# Fitting a nanobody to a bacterial anti-sigma factor antagonist

Target, a bacterial anti-sigma factor antagonist: MIRIEHRTLGDVHILDIEGRITIGEGTLHFREAVHRVIQQGGRNVLLNLAGVTHMDSSGIGELVSAYTAVGNRGGRLKLLHVPPRVREVLTITKLATVFEAFDDEAAAVESFR

Starting nanobody, numbered sequentially along the chain: QVQLQESGGGLVQAGGSLRLSCAVSGSNFETIFMDWYRQAPGKQRELVASLLLGIDPNYADSVKGRFTITRDNAKNTVYLQMNSLKPEDTAVYYCHAIVRSRVNPKKIYQYWGQGTQVTVSS

Backbone model:
């Protein structure tokens, strides 16, 4: 089960994600949420992963897809509160250096300026 | 500059087996992971199997126990072994890869193969 709340601080679109970003419903709902932000013209996207309990390989693939989709529009996608297990997977796959990640929301929002 | 070539599709009777292959060609890239998707007529494309380096494979519930994804790193090729095939497995199967540029390691690209038809008759 996955829940995603969309909020905005200035021109930064924040997705608060809770639950599982896993093959099936989880990755589908995640993809839809990012697509919706892009359709609204959002270019500064912050993914709050504090509530993410599980992410499988398909979830990582969708994260990369979101990153490239936002980047193709001239935007930036950044991470907030990356759980230790997700950080481990990003390190193993050599993707940790691709994403800019923060542990403080205010700092993350400021980084888009 | 990166190309994905699927092979191994075809017509098979229910209960039979097929092995799909997807070879990644090109230069100056590192393949991060490779997946298989499928699209049945009138349906959306769905993820079937995903293989990430250092992580166990993941499968859609509908194929668990019947399909196996493997990778040959030396050949830059991923395989999908499909056993106990059912008519519901009939679809075009697509290889999907995420690659990283060796020239600029922060650049990540996604590529899709052209698809290979799998048809399972009853």

All structures and binding effects described here were predicted by computation, not measured.

## CDR3 and the neighbouring loops

The first candidate carried R100F and Q110F in the binder's CDR3. With these mutations, affinity was predicted to fall below that of the starting design. Binder R100 had rested against target K94 and hydrogen-bonded to its backbone, while Q110 had hydrogen-bonded to target S65 and T68. Phenylalanine side chains cannot make those bonds, but no reliable pose emerged, and neither mutation could be blamed individually.

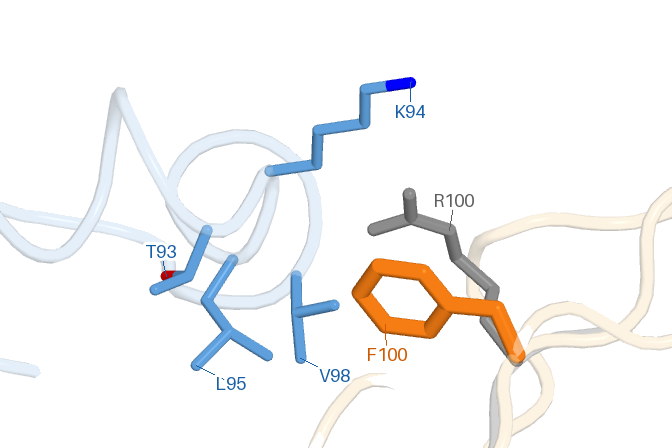
R100F beside target T93, K94, L95 and V98, with the old side chain gray, the new one orange and target residues blue. Dashes in these pictures mark polar contacts in a single prediction; the description keeps to bonds found in a majority of the models.

Next came I32L in CDR1 with S50F in CDR2. The predicted verdict was a loss against the starting design. Binder I32 had touched target L95, and S50 had hydrogen-bonded to target S57. Replacing serine with phenylalanine removed a hydroxyl and added bulk, either of which could have hurt, although the new contacts were too uncertain to read.

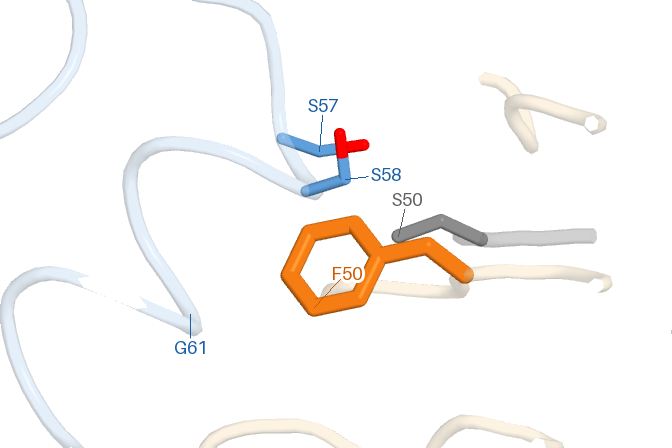
Binder S50F beside target S57, S58 and G61.

The CDR3 variant K106M with Q110Y, set against the starting design, was modelled as a far weaker binder. Binder K106 had only grazed target T97 and V98, whereas Q110 had bonded to target S65 and T68. Tyrosine's rigid ring may have been unable to reproduce glutamine's bonding geometry, but without a dependable pose the cause stayed open.

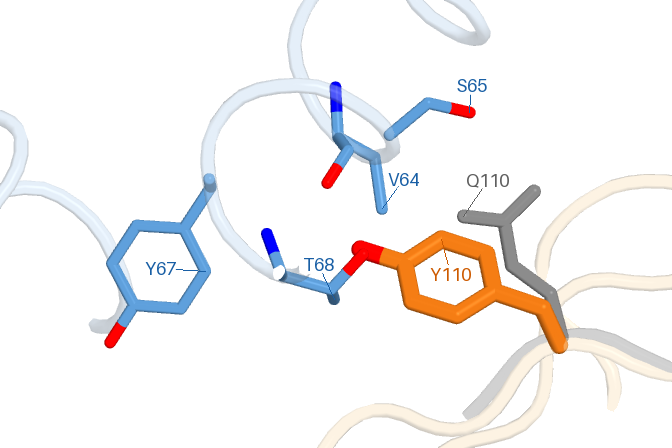
Q110Y, laid onto the earlier design's pose, beside target V64, S65, Y67 and T68.

F33I in the binder's CDR1 was expected to raise affinity, and this candidate became the current lead. The phenylalanine had lain against target I60 and G61. Isoleucine kept the I60 contact and touched target S57 in place of G61, while binder L53 gained contact with target I92. The smaller, branched side chain probably fitted this helical surface better while remaining hydrophobic.

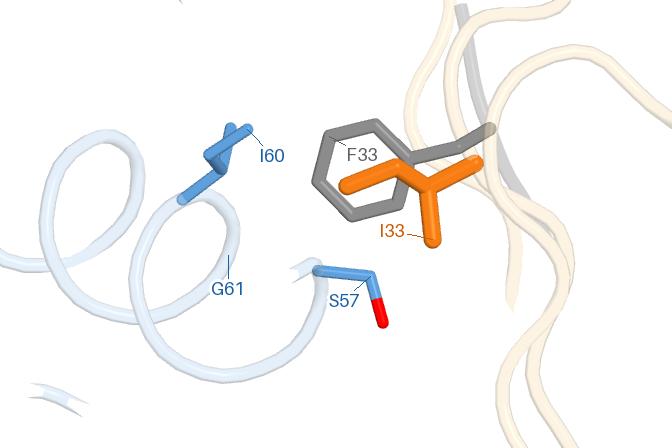
Binder F33I beside target S57, I60 and G61.

Once Y59F was made in CDR2, the modelled interaction was about as strong as in the current lead, and the mutation was not kept. Both rings merely brushed target I23, suggesting that the hydroxyl contributed little. Elsewhere, binder I108 gained contact with target V64, and binder L53 lost contact with target I92.

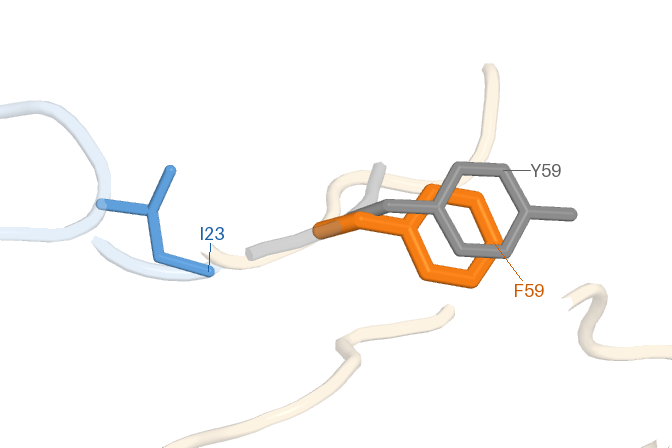
Binder Y59F beside target I23.

On the next prediction, R100P with Q110G in CDR3 made binding far weaker than in the current lead. The mutations removed the side chains that had hydrogen-bonded to the target's K94 backbone and to its S65. Proline restricts a backbone and glycine loosens it, so the loop's shape may also have suffered, though the complex could not be placed with confidence.

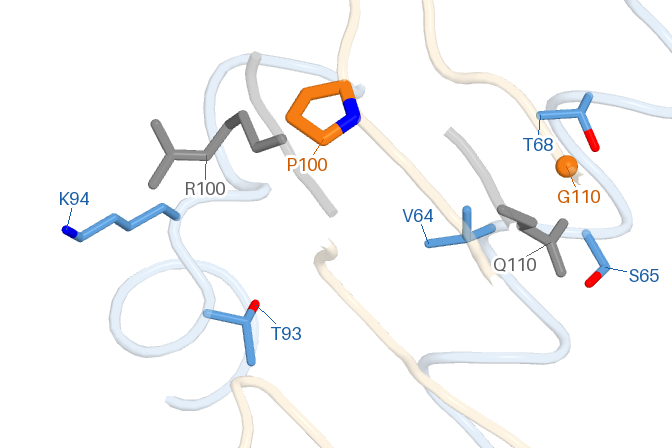
Binder R100P and Q110G beside target V64, S65, T68, T93 and K94.

## Around target S57

With I33Y in CDR1 and S50T and N58R in CDR2, affinity was predicted to decrease from that of the current lead. Binder Y33 hydrogen-bonded to the target's S57 backbone and touched G61 instead of I60. Binder T50 kept the bond to target S57 and touched S58, but binder R58 only rested against target D56, where asparagine had made a hydrogen bond.

Other bonds appeared, including one from binder Y37 to target E62. However, the salt bridge from binder E30 to target K94 disappeared, as did contacts with target T93 and L95. New hydrogen bonds in one region apparently did not repay the losses in another.

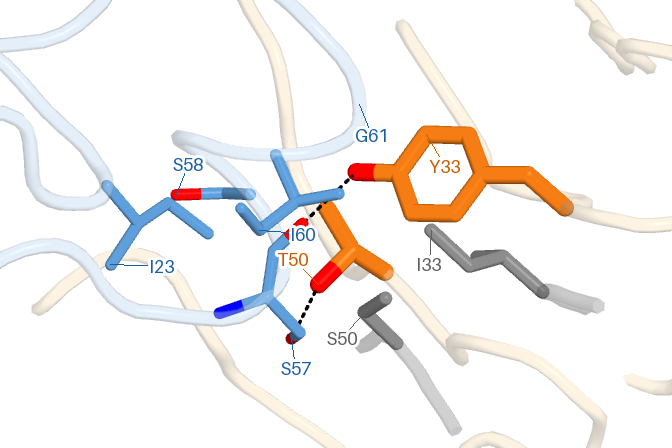
Binder I33Y and S50T beside target I23, S57, S58, I60 and G61.

S50Y and N58T were then tried together in CDR2. The computed verdict was a large loss against the current lead. Binder S50 and N58 had hydrogen-bonded to target S57 and D56 respectively. No trustworthy pose showed what replaced those bonds, but the result, like that of the candidate containing S50F, suggested little room for a ring at position 50.

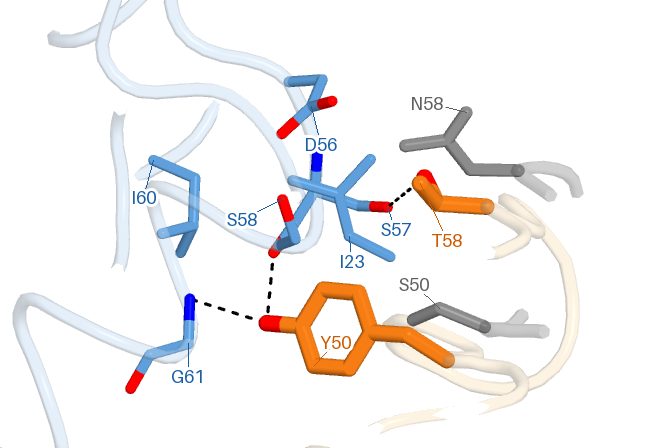
Binder S50Y and N58T beside target I23, D56, S57, S58, I60 and G61.

## Along the target's helices and the binder's rim

The CDR3 variant R100L with I108V, compared with the current lead, was a stronger binder in the model, and both mutations were carried forward. Binder L100 gave up arginine's backbone hydrogen bond but lay against target K94 and L95. Binder V108 kept contact with target V98 and exchanged L95 for V64 and Y67, while binder L53 lost target I92.

Leucine may have suited the nonpolar stem of the target's lysine while removing a positive charge beside it. Because the mutations came together, their shares of the gain were unknown.

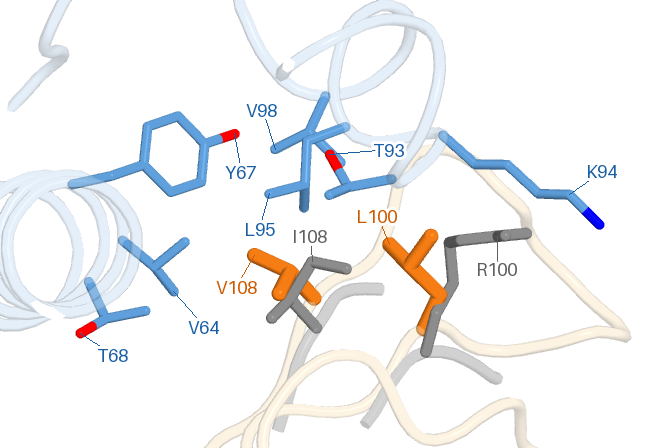
Binder I108V and R100L beside target V64, Y67, K94, L95 and V98.

D56E and P57A in the binder's CDR2, together with Q110F in CDR3, were expected to raise affinity, and all three entered the current lead. Binder D56 had made no lasting contact, but the longer E56 hydrogen-bonded to the target's S57 backbone. Binder position 57 stayed out of steady contact. F110 traded hydrogen bonds for packing along target V64, S65 and T68, a helical face that could plausibly support a flat ring.

Among other shifts, binder N58 moved its hydrogen bond from target D56 to the S57 backbone, and binder I32 and L52 reached target L95 and T93 respectively. Q110F had also been in the first candidate, a reminder that a losing combination does not condemn each of its members.

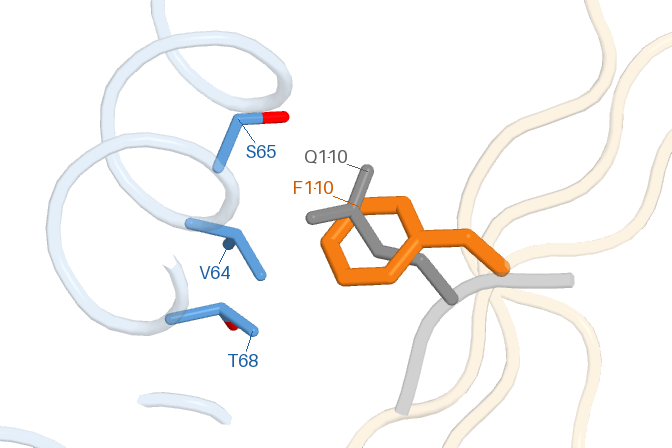
Binder Q110F beside target V64, S65 and T68.

Once G54D in CDR2 and Y109G in CDR3 were made, the predicted interaction was strengthened, and this candidate became the current lead. Neither position held a steady target contact before or after, and binder I32 lost its contact with target L95. The contacts did not explain this gain.

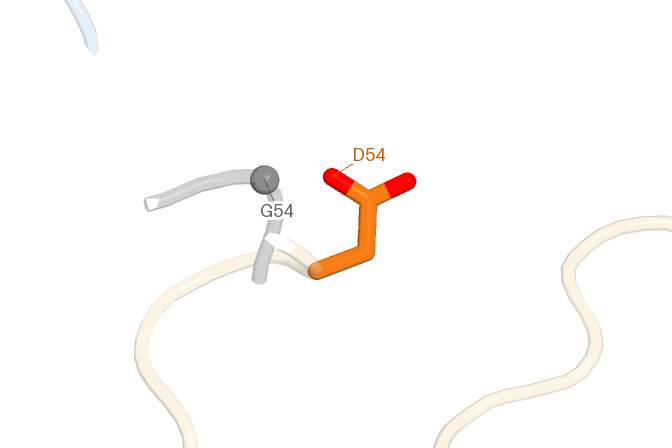
Binder G54D, with no target residue close enough to be drawn.

## The contacts at target K94 and S57

According to the prediction, E30D in CDR1 with L100F in CDR3 made binding weaker than in the current lead. Binder D30 lost glutamate's salt bridge to target K94, probably because aspartate is one carbon shorter. F100 touched target V98 instead of K94. Binder I32 regained target L95, but binder P105 lost its backbone hydrogen bond to target T97, and binder V108 lost target V98. Either mutation could have been costly.

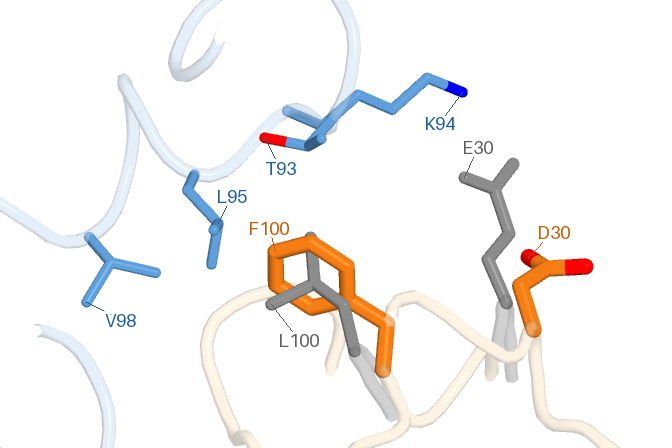
Binder L100F and E30D beside target T93, K94, L95 and V98.

With S50H and L52Y in CDR2, affinity was predicted to drop far below that of the current lead. Binder S50 had bonded to target S57 through both backbone and side-chain contacts, and L52 had nestled against target S57 and T93. Two rings may have overcrowded this region, although the model gave no reliable arrangement to confirm it.

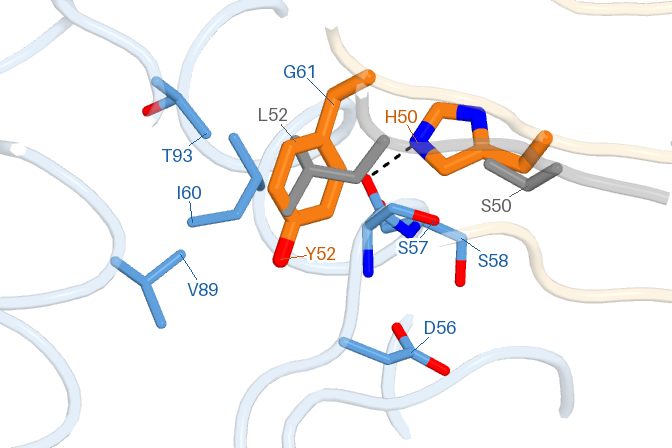
Binder L52Y and S50H beside target D56, S57, S58, I60, G61, V89 and T93.

E56Y was tried alone in the binder's CDR2. The predicted verdict was a loss against the current lead. Glutamate had hydrogen-bonded to the target's S57 backbone, whereas tyrosine only skimmed target S57 and I92. This single mutation suggested that a flexible hydrogen-bond acceptor with enough reach was worth more here than aromatic surface.

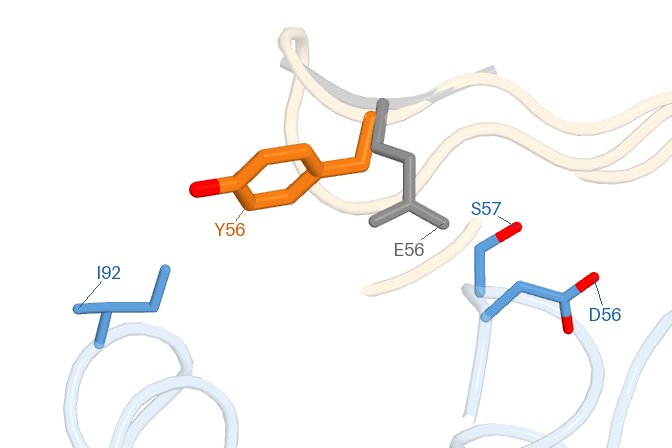
Binder E56Y beside target D56, S57 and I92.

## CDR3 beside target T97 and V98

The CDR3 variant carrying L100F, R102A and V103R, set against the current lead, was computed to be a weaker binder. Binder positions 102 and 103 made no stable target contact in either form. F100 spread across target K94, L95 and V98, and binder I32 gained target L95. Yet binder P105 again lost its bond to target T97, and binder V108 its contact with target V98, hinting that the ring displaced its neighbours.

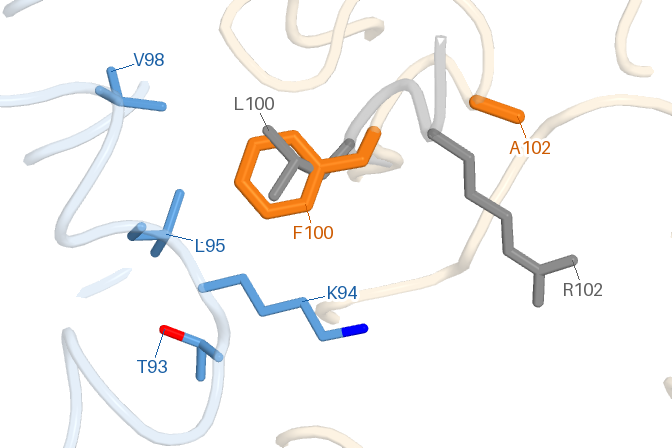
Binder L100F and R102A, shown with target T93, K94, L95 and V98.

E30D, L100F and R102A in the binder were expected to lower affinity relative to the current lead. F100 again touched target K94, L95 and V98, binder I32 gained target L95, and A102 remained unengaged. The salt bridge to target K94 was lost, along with the same contacts from binder P105 and V108. The recurring pattern pointed toward L100F without isolating it.

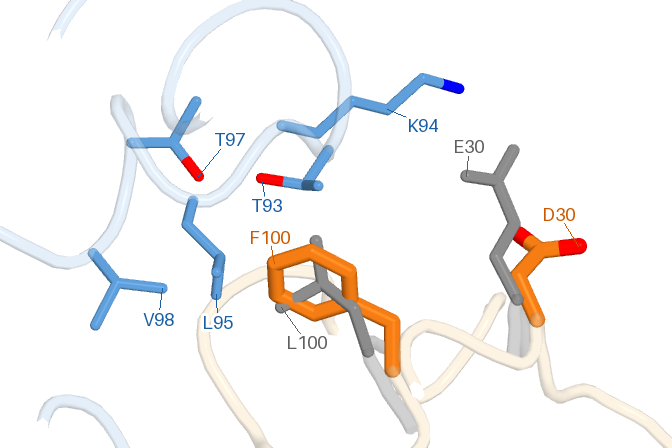
Binder L100F and E30D beside target T93, K94, L95, T97 and V98.

Once L100F was made by itself, the modelled interaction was weaker than in the current lead. The side chain left target K94 for V98, and binder I32 gained target L95, while the bond from binder P105 to target T97 and the contact of binder V108 with target V98 disappeared. L100F was therefore sufficient for a predicted loss. Since other F100 candidates had kept contact with target K94 and still fared worse, competition with binder V108 for target V98 was the likelier explanation.

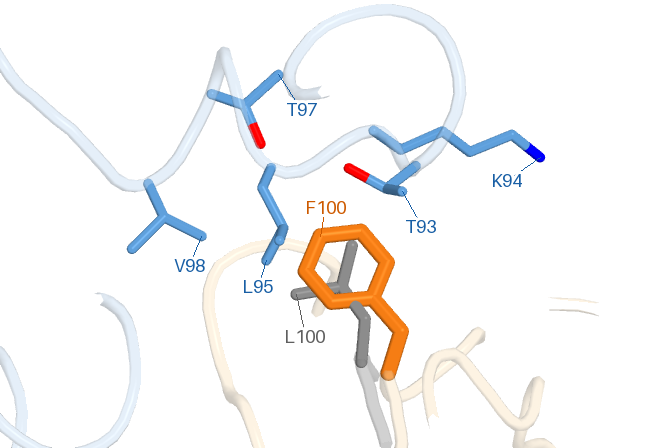
Binder L100F beside target T93, K94, L95, T97 and V98.

On the prediction for N28L and E30D in CDR1 with L100F, binding was weaker than in the current lead. Binder position 28 had no steady contact either way, and D30 lacked the salt bridge. F100 touched target K94, L95 and V98, and binder I32 gained target L95. This time binder P105 kept its bond, but V108 still lost target V98, the one loss shared by every L100F candidate.

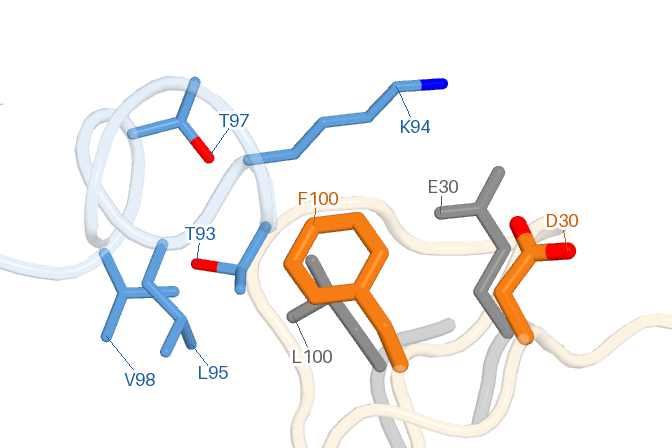
Binder L100F and E30D, shown with target T93, K94, L95, T97 and V98.

## The whole interface

The best design overall was the candidate that added G54D and Y109G, and it also carried F33I, D56E, P57A, R100L, I108V and Q110F. It was predicted to bind far better than the starting nanobody, with a confidently modelled interface.

Final nanobody: QVQLQESGGGLVQAGGSLRLSCAVSGSNFETIIMDWYRQAPGKQRELVASLLLDIEANYADSVKGRFTITRDNAKNTVYLQMNSLKPEDTAVYYCHAIVLSRVNPKKVGFYWGQGTQVTVSS

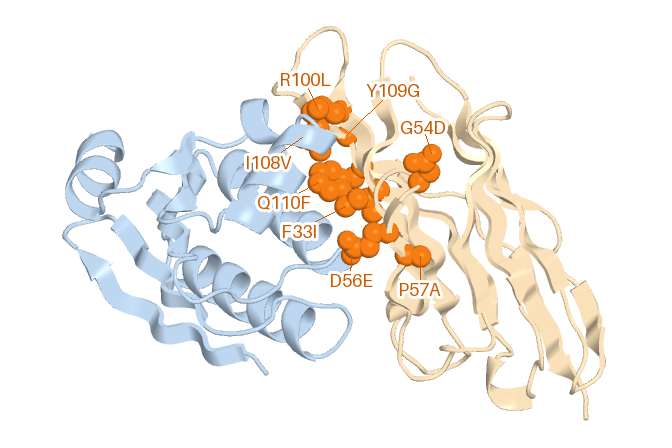
The final complex, with the target pale blue, the binder pale orange and side chains that differ from the start as orange spheres.

Around target S57, the predictions favored polar partners on the binder: a small serine at 50, a glutamate at 56 long enough to reach the backbone, and an asparagine at 58. Aliphatic side chains surrounded them, with binder I33 on target I60, framework L47 on target I23, and binder I32, L52 and L53 on target T93.

In CDR3, they favored hydrophobic side chains sized to their sites: binder I98 on target G61, L100 on target K94, V108 on target V64 and V98, and F110 along target V64, S65 and T68. The salt bridge from binder E30 to target K94 and the backbone bond from binder P105 to target T97 completed the interface. Single mutations supported I33, E56 and L100, whereas V108, F110 and the noncontacting D54, A57 and G109 were favored only in combinations.

The predictions argued against phenylalanine at binder positions 33 and 100 and tyrosine at 56. Less directly, because other mutations came along, they also disfavored rings at 50, shortening E30 to aspartate, and pairing proline at 100 with glycine at 110.